The target, a SLAP domain-containing protein from Pseudalkalibacillus: MADRLIFEPSWEKAIAKQDRKAIEQLHKASPLQKGKLTWTPIRAAMNHQGSLLAMVLIQNGKEETFRAEGIFLDYYENKRGKVASFRFYVPQVVVPPNSSMPWTFVFPKISLHQRPSLVQWEIQLSKYSYD

The starting binder, a nanobody (VHH): QVQLVESGGGLVQAGGSLRLSCAASGFTSLIDPIHWYRQAPGKEREWVAAIDPIGGSTEYADSVKGRFTISRDNAKNTVYLQMNSLKPEDTAVYYCYVMGLFDYWGQGTQVTVSA

Backbone model:
Amino acid sequence: MADRLIFEPSWEKAIAKQDRKAIEQLHKASPLQKGKLTWTPIRAAMNHQGSLLAMVLIQNGKEETFRAEGIFLDYYENKRGKVASFRFYVPQVVVPPNSSMPWTFVFPKISLHQRPSLVQWEIQLSKYSYD
Amino acid sequence: QVQLVESGGGLVQAGGSLRLSCAASGFTSLIDPIHWYRQAPGKEREWVAAIDPIGGSTEYADSVKGRFTISRDNAKNTVYLQMNSLKPEDTAVYYCYVMGLFDYWGQGTQVTVSA
């Protein structure tokens, strides 16, 4: 099962060696799921504006290229449920079939229903997203 | 290893200016804006300014707007904080920070503004 780790060009230029190694290790430990688009958690954090940064490895096991153009993402935590939902238009995110790509999604403070705990979290495409 | 090294701090009279530098050594992560934070004695670390990784957008805390300017030199992998019209309340240790998969902090540089 071929699963290619790719970096968006600006990430490729700017990523620290430690960060690349961490992503490579996560990718090796995260088998691609045939027929599915999955969002393997890397890190969640809050920025200076109170926005939620959710860093994920986008893993495309589907036969079609995934494009993050007009998608709704939900951020969940096991104990809190859905904490945030936001619509993203990120044309830089183009994930071919059988490929994995890291990306950071920023949920603005206004999109947060409650303060995140930043533990035991996940991202999912919202069921209101187009398919 | 990624290191962020601040310099340019010192003692200055109120109304004066200083220019801080944050030099990255080794390899730099620019996944998130590069930030300046500061910490006054007995206070929590507070955010001061940020600059977009590509050198585009800047943001400032209300307390420093119009007095401080953040900029970057991509060729030198260095971020600057030009601090004008300094006030005693600007006295703090100034840190540069970048968020990647890990938190990368500099060691800080002391700025002291005397009345």
């Amino acid at each position: 099962m071929a699963d290619r780790l790719i970096f968006e060009p600006s990430w490729e230029k700017a990523i620290a060696k430690q960060d690349r190694k961490a992503i490579e290790q996560l990718h090796k430990a995260s088998p691609l799921q045939k027929g599915k688009l999955t969002w393997t958690p890397i890190r969640a954090a809050m920025n200076h504006q109170g926005s939620l940064l959710a860093m994920v490895l986008i893993q495309n096991g589907k036969e079609e290229t995934f494009r993050a153009e007009g998608i709704f993402l939900d951020y969940y935590e096991n104990k809190r449920g859905k904490v945030a939902s936001f619509r993203f238009y990120v044309p830089q995110v183009v994930v071919p079939p059988n490929s994995s790509m890291p990306w950071t999604f920023v949920f603005p403070k206004i999109s947060l229903h409650q303060r995140p705990s930043l533990v035991q979290w996940e991202i999912q495409l919202s069921k209101y997203s187009y398919d | 290893q990624v290191q962020l090294v601040e310099s340019g701090g010192g003692l200055v009279q109120a109304g004066g200016s200083l220019r801080l530098s944050c030099a990255a050594s080794g390899f730099t992560s620019l996944i998130d804006p590069i930030h300046w934070y500061r910490q006054a004695p007995g206070k929590e670390r507070e955010w001061v300014a940020a600059i977009d990784p590509i050198g585009g957008s800047t943001e400032y805390a209300d307390s420093v707007k119009g007095r401080f300017t953040i900029s970057r030199d991509n060729a030198k992998n260095t971020v600057y904080l030009q601090m004008n019209s300094l006030k005693p309340e600007d006295t703090a240790v100034y840190y540069c920070y970048v968020m990647g998969l890990f938190d990368y902090w500099g060691q800080g540089t002391q700025v002291t503004v005397s009345a």

The site spanned a helix-and-loop stretch of the target from Trp11 to Ile23, strand residues including Ile42, Arg43 and Met55, and a loop bearing His48 and Gln49. The binder's CDR1 lay against target Trp11, Ala14 and Ala16, its CDR3 reached from Asp19 across to the strands, and its own His35, Trp47 and Glu59 met the target's His48 loop. Numbering is sequential along each chain and follows no antibody scheme. All structures and binding outcomes came from computation, not experiment.

## Candidate 1: D32W and L101N

As a result of D32W in CDR1 and L101N in CDR3, much predicted affinity was lost. Binder Asp32 had only grazed target Leu53, whereas Leu101 had rested against target Asp19, Ile23 and Ile42. No reliable complex emerged. A polar amide probably suited the two isoleucines poorly, although the bulky tryptophan may also have interfered.

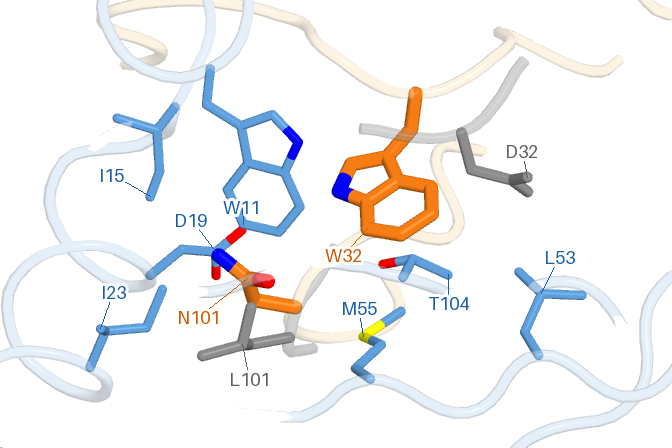
L101N and D32W overlaid on the earlier pose near target Trp11, Ile23 and Leu53, with old side chains gray, new ones orange and target residues blue. Here and below, any dashes link polar atoms that lie close in one sampled model; only those that persist from model to model count as bonds in the text.

## Candidate 2: H35Y and S57Y

For the modelled complex, H35Y in CDR1 with S57Y in CDR2 was an affinity-reducing change. Binder Tyr35 kept the contact with target His48 and added a hydrogen bond to it, and Tyr57 brushed target Gln49 where serine had made no lasting contact. Binder Met99, however, lost its packing against target Arg43, which may have outweighed these additions.

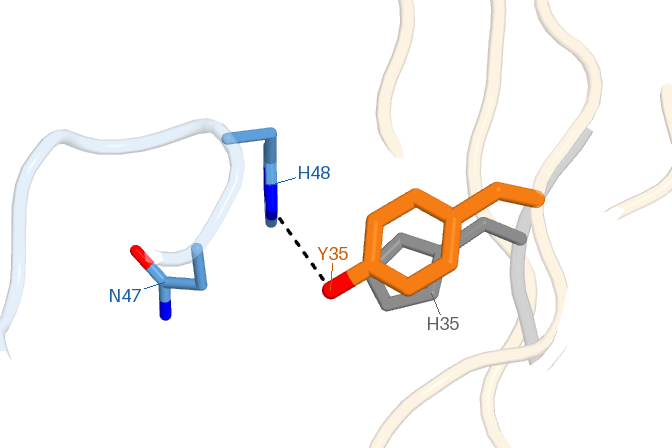
H35Y beside target Asn47 and His48.

## Candidate 3: F27L and F102L

With F27L in CDR1 and F102L in CDR3 in place, predicted binding fell sharply. Binder Phe27 had lain against target Ala16, and Phe102 against target Gln18 and Ala22. The variant could not be placed with confidence. Leucine may have covered these surfaces less well than a flat ring, but the two effects could not be separated.

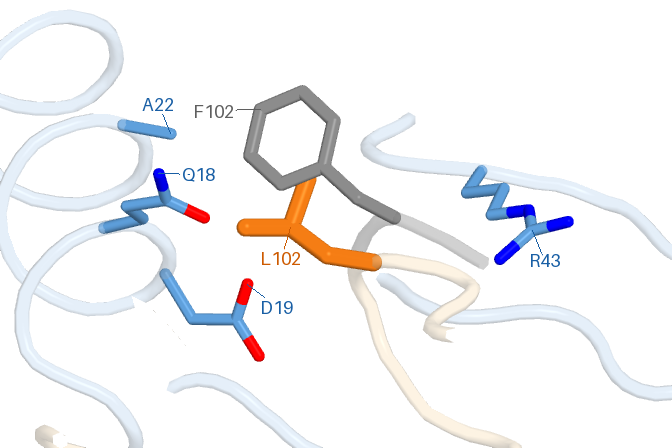
F102L overlaid on the earlier pose near target Gln18, Asp19 and Ala22.

## Candidate 4: E59D

As a result of E59D in CDR2, computed affinity was neither appreciably gained nor lost. Binder Glu59 had hydrogen-bonded to target His48 and Gln49, while the shorter aspartate reached only His48. The Gln49 contact therefore seemed to contribute little. The starting sequence remained the working design.

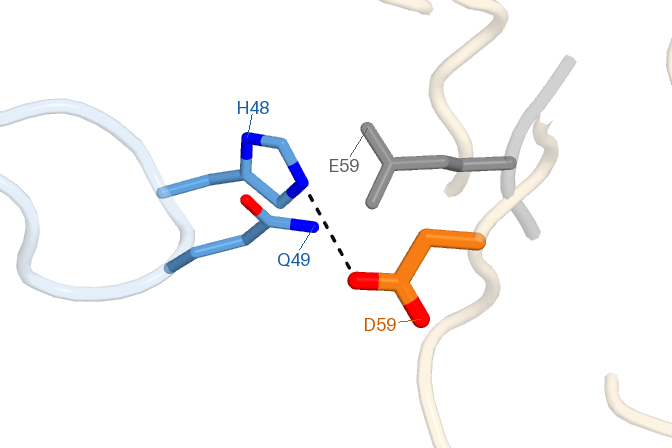
E59D beside target His48 and Gln49.

## Candidate 5: T28F and L101N

The pairing of T28F in CDR1 with L101N was predicted to be strongly affinity-reducing. Binder Thr28 had only skimmed target Ala14 and Ile15, and the variant gave no dependable pose. Both candidates containing Asn101 had now fared alike, which suggested a cost to placing a polar group against target Ile23 and Ile42, though neither isolated that swap.

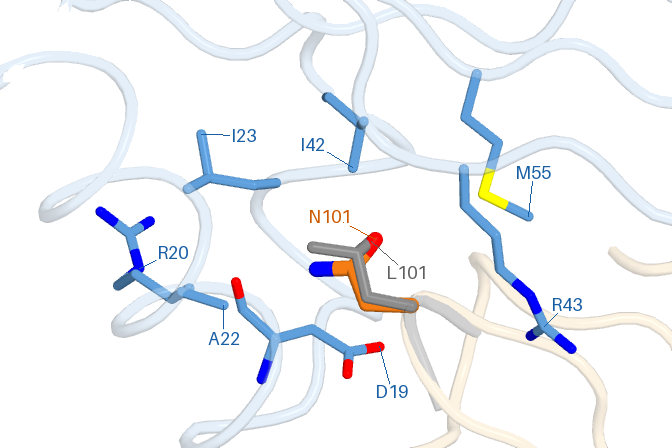
L101N overlaid on the earlier pose near target Asp19, Ile23 and Ile42.

## Candidate 6: L101F

With L101F alone in place, modelled binding fell steeply. Binder Leu101 had fitted against target Ile23 and Ile42 while its backbone hydrogen-bonded to Asp19, but phenylalanine yielded no trustworthy complex. Hydrophobicity was evidently insufficient, and the ring was probably too large or rigid for the space between helix and strand.

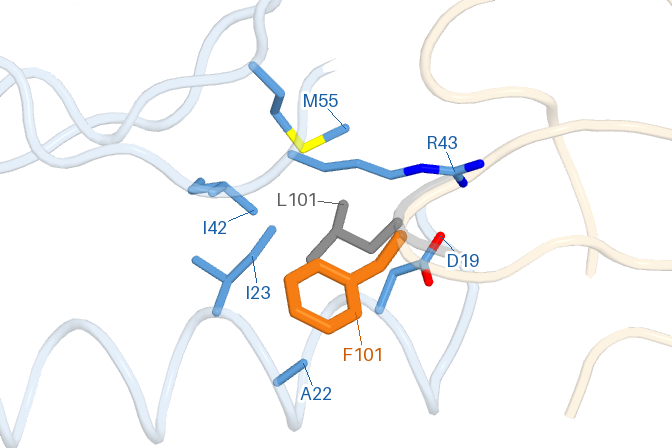
L101F among target Asp19, Ile23, Ile42 and Met55.

## Candidate 7: L30F and D103Y

As a result of L30F in CDR1 and D103Y in CDR3, a large loss of affinity was predicted. Binder Leu30 had contacted target Ala14, and Asp103 had formed a salt bridge with target Arg43. The variant's placement was uncertain. Removing the charge pair was a plausible cause, as was crowding by the new phenylalanine.

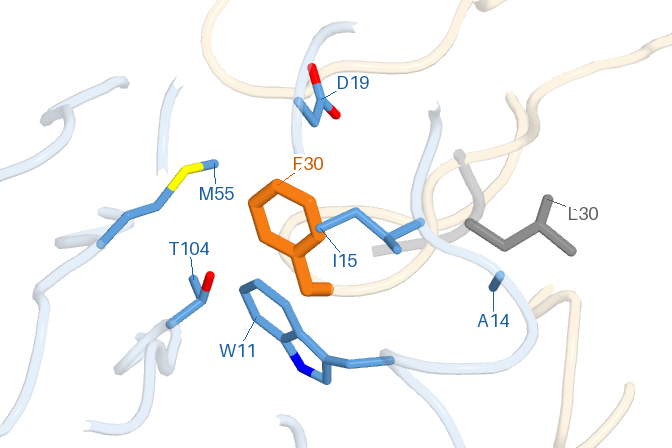
L30F overlaid on the earlier pose near target Trp11, Ala14 and Ile15.

## Candidate 8: T28H

In the computed complex, T28H was essentially an affinity-neutral change. Binder Thr28 had lightly touched target Ala14 and Ile15, and histidine grazed only Ile15. Binder Phe102 also lost its contact with target Gln18, at little apparent cost. The swap was not carried forward.

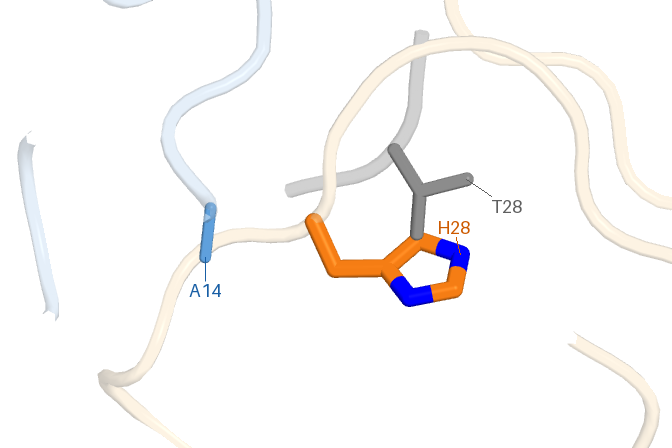
T28H beside target Ala14.

## Candidate 9: S29K and L101I

With S29K in CDR1 and L101I in place, predicted binding rose, and both swaps entered the working design. Binder Ile101 retained leucine's backbone hydrogen bond to target Asp19 and its packing against Asp19, Ile23 and Ile42. Binder Lys29, like serine, made only glancing contacts, now along target Lys13 to Ala16, while binder Leu30 lost its packing against Ala14. Isoleucine's branching may have fitted better, but the contacts did not explain the gain or assign it to either swap.

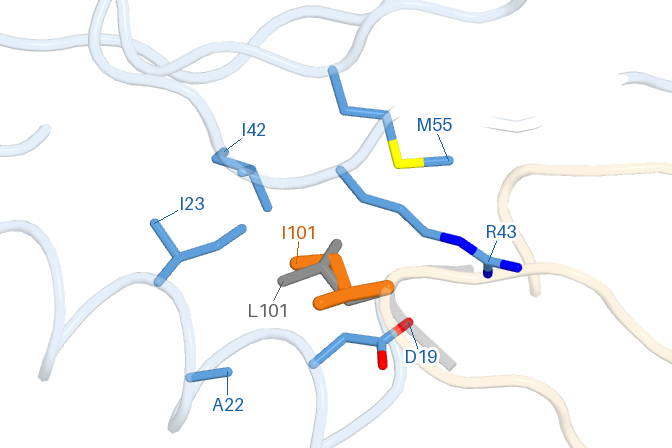
L101I among target Asp19, Ile23, Ile42 and Met55.

## Candidate 10: G26D

As a result of G26D in CDR1, considerable predicted affinity was gained, and the swap joined the working design. Binder Gly26 had scarcely reached target Lys17, whereas aspartate hydrogen-bonded to that residue's backbone and lay against Ala16. Binder Thr28 gained a hydrogen bond to target Asp19, and Tyr104 a contact with target Gln18. The carboxylate appeared to anchor CDR1, outweighing the packing lost by binder Glu59 and Met99 against target His48 and Met55, respectively.

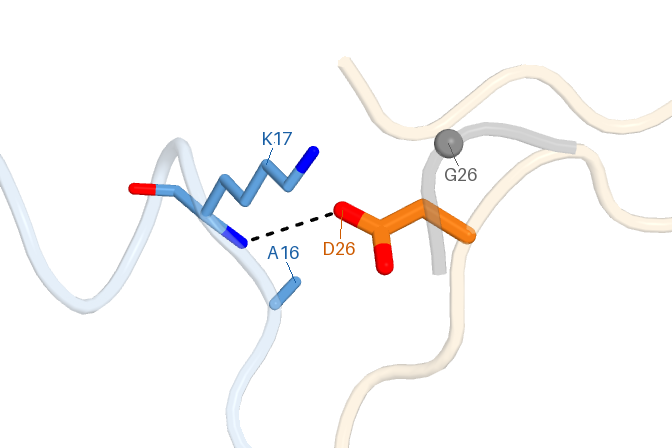
G26D beside target Ala16 and Lys17.

## Candidate 11: L30A

For the modelled complex, L30A was a strongly affinity-reducing change. In the working design, Leu30 sat against target Trp11, but alanine merely brushed Ala14. Binder Asp26, Thr28 and Ile31 also lost contacts with target Ala16, Asp19 and Leu53, respectively. The larger hydrophobic side chain probably helped to seat the whole loop.

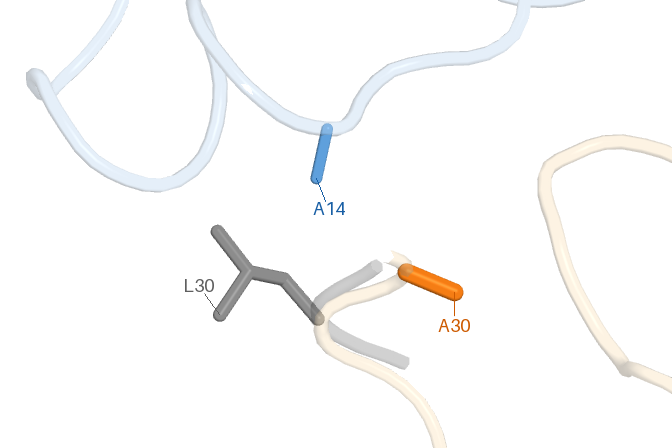
L30A near target Ala14, with the earlier binder overlaid on the new pose.

## Candidate 12: G100D and Y104V

With G100D and Y104V in CDR3, computed binding dropped far below that of the working design. The backbone of binder Gly100 had hydrogen-bonded to target Arg43, and Tyr104 had covered target Gln18 and Asp19, bonding to the latter. No credible pose was found. The new carboxylate may have been crowded or repelled by target Asp19, and valine lacked both tyrosine's reach and its hydroxyl.

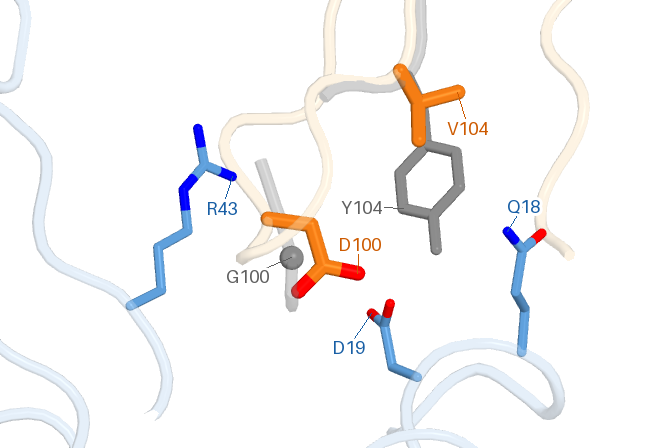
G100D and Y104V overlaid on the earlier pose near target Gln18, Asp19 and Arg43.

## Candidate 13: F27I

As a result of F27I, much of the expected affinity was lost. Binder Phe27 had shared a backbone-to-backbone hydrogen bond with target Ala16, whereas isoleucine held no stable contact. Binder Ile31 exchanged target Leu53 for Trp11, and renewed packing by binder Glu59 and Met99 did not compensate. Because the lost bond belonged to the backbone, the ring may have acted by shaping CDR1.

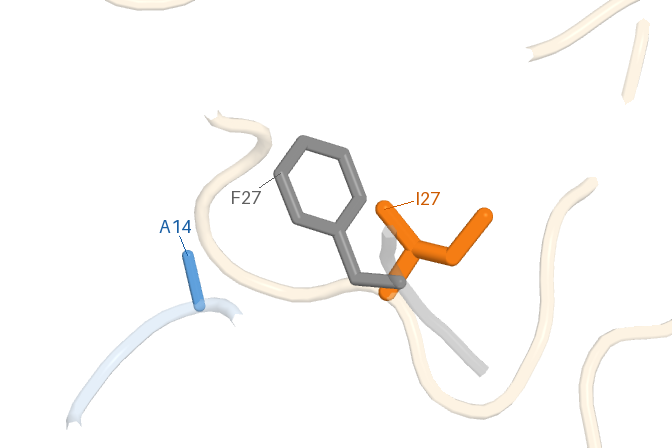
F27I near target Ala14.

## Candidate 14: E59S and D103W

Together, E59S and D103W were computed to reduce affinity greatly. Binder Glu59 had hydrogen-bonded to target His48 and Gln49, and Asp103 had paired with target Arg43. The variant could not be positioned reliably. As in candidate 7, loss of the salt bridge was a reasonable explanation, but a second swap again prevented attribution.

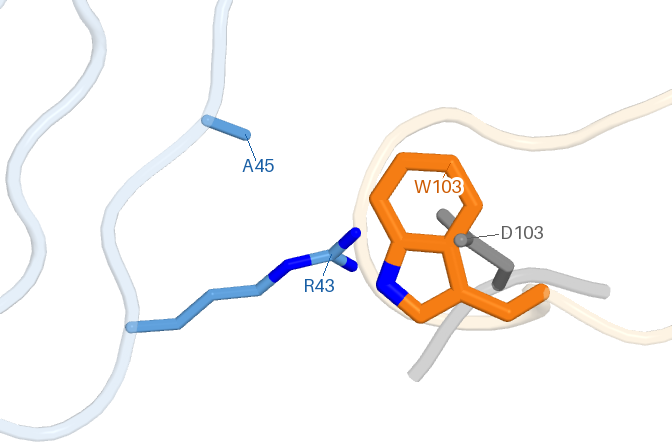
D103W overlaid on the earlier pose near target Arg43 and Ala45.

## Candidate 15: K29R and I101L

With K29R and I101L in place, predicted binding fell markedly. Binder Arg29 turned lysine's faint contact with target Ala14 into a hydrogen bond between backbones. Binder Ile101 had by now reached target Met55, but leucine met Ala22 instead, and binder Phe102 lost its own Ala22 contact. This fitted a preference for isoleucine, although position 29 changed too, as in candidate 9.

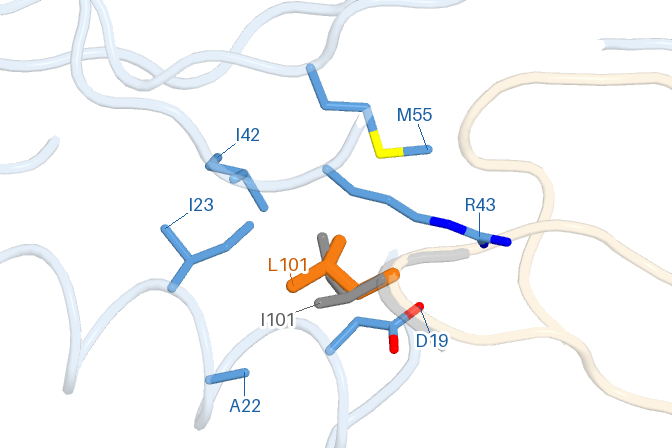
I101L among target Ala22, Ile23, Ile42 and Met55.

## Candidate 16: F27L

As a result of F27L alone, modelled affinity suffered a large loss. Binder Leu27 only skimmed target Ala14 and Ala16, without phenylalanine's backbone bond, and the binder shifted. Its Asp26 lost hold of target Ala16 and Lys17, and its Thr28 no longer bonded to target Asp19. Together with F27I, this suggested that an aliphatic side chain could not support the loop as the ring did.

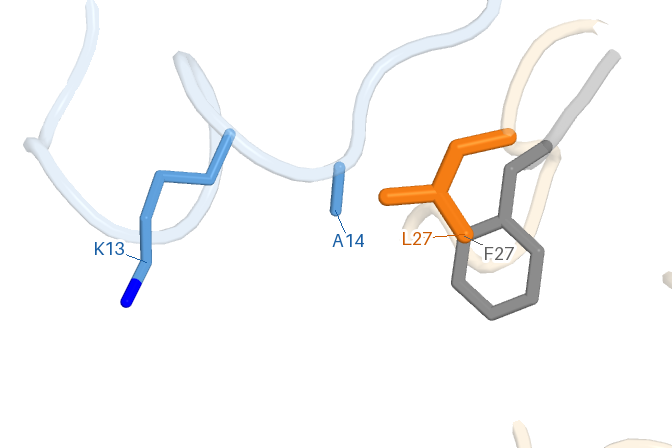
F27L near target Lys13 and Ala14.

## Candidate 17: D32G and Y104F

In the predicted complex, D32G with Y104F was a severely affinity-reducing change. Binder Gly32 gave up aspartate's slight contact with target Asn47. Binder Phe104 lay against target Ala16, Gln18 and Asp19 but lacked tyrosine's hydrogen bond to Asp19. Although binder Phe102 gained a backbone bond to that residue, the anchoring contacts of binder Asp26 and Thr28 disappeared. The missing hydroxyl, a more flexible CDR1 or both could have been responsible.

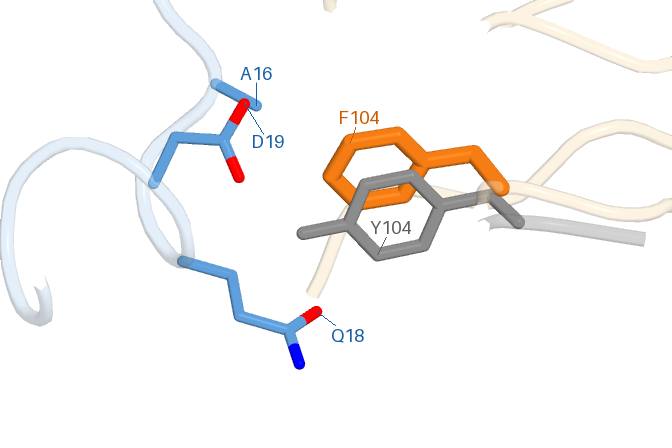
Y104F beside target Ala16, Gln18 and Asp19.

## Candidate 18: G100S

With G100S in place, computed binding fell sharply. Binder Ser100 kept the backbone bond to target Arg43 and added a hydrogen bond to Asp19. However, binder Asp26 and Thr28 lost their bonds to target Lys17 and Asp19, and binder Ile31 moved from target Leu53 to Trp11. Even a small side chain here seemed to disturb CDR1 at a cost greater than one new bond could repay.

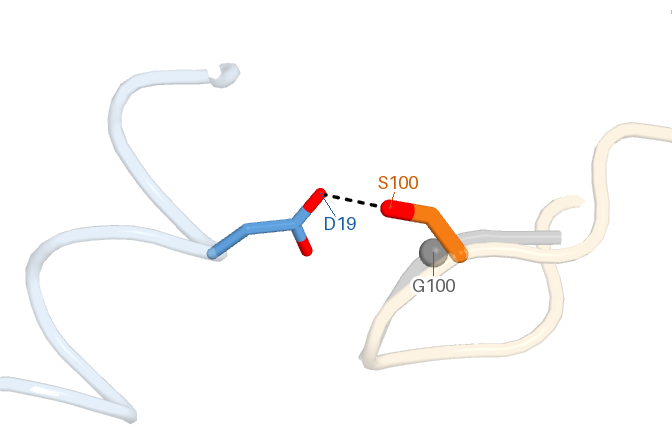
G100S beside target Asp19.

## The resulting design

The best design overall was candidate 10, which carried G26D, S29K and L101I and was predicted to bind far better than the start, with a confidently modelled interface.

Its sequence: QVQLVESGGGLVQAGGSLRLSCAASDFTKLIDPIHWYRQAPGKEREWVAAIDPIGGSTEYADSVKGRFTISRDNAKNTVYLQMNSLKPEDTAVYYCYVMGIFDYWGQGTQVTVSA

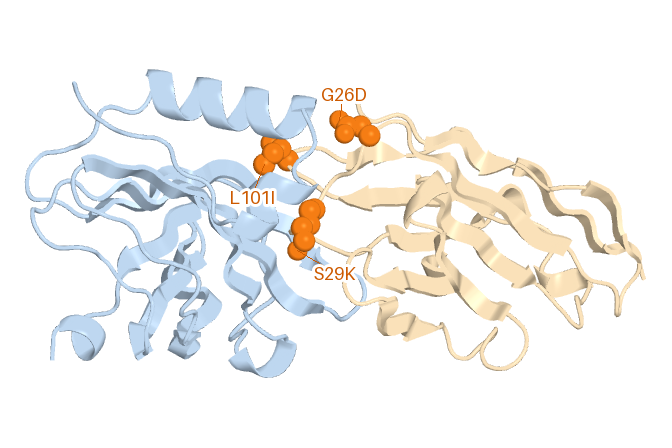
The whole final complex, with the target pale blue, the binder pale orange and side chains that differ from the start as orange spheres.

## What the target wants from a binder

The predictions favored a binder that engaged target Asp19 from both CDR1 and CDR3. In CDR1, they favored Asp26 against the target's Ala16 and Lys17, an aromatic Phe27, and a sizeable hydrophobic Leu30 against target Trp11. Binder Thr28 supplied the loop's bond to Asp19, and Ile31 covered target Leu53 and Met55.

In CDR3, they favored glycine at 100 and a branched aliphatic residue at 101 against target Ile23 and Ile42, at best isoleucine accompanied by Lys29. Binder Phe102 on the target helix, Asp103 opposite target Arg43 and Tyr104 bonded to target Asp19 also appeared worth keeping, although each was changed only alongside another swap. At the target's His48 loop, either acidic residue served at binder position 59.

The predictions disfavored an aromatic or, less certainly, polar residue at binder position 101, an aliphatic one at 27, truncation at 30 and a side chain at 100. They also argued against adding a local hydrogen bond at the expense of the contacts that held CDR1 on the target.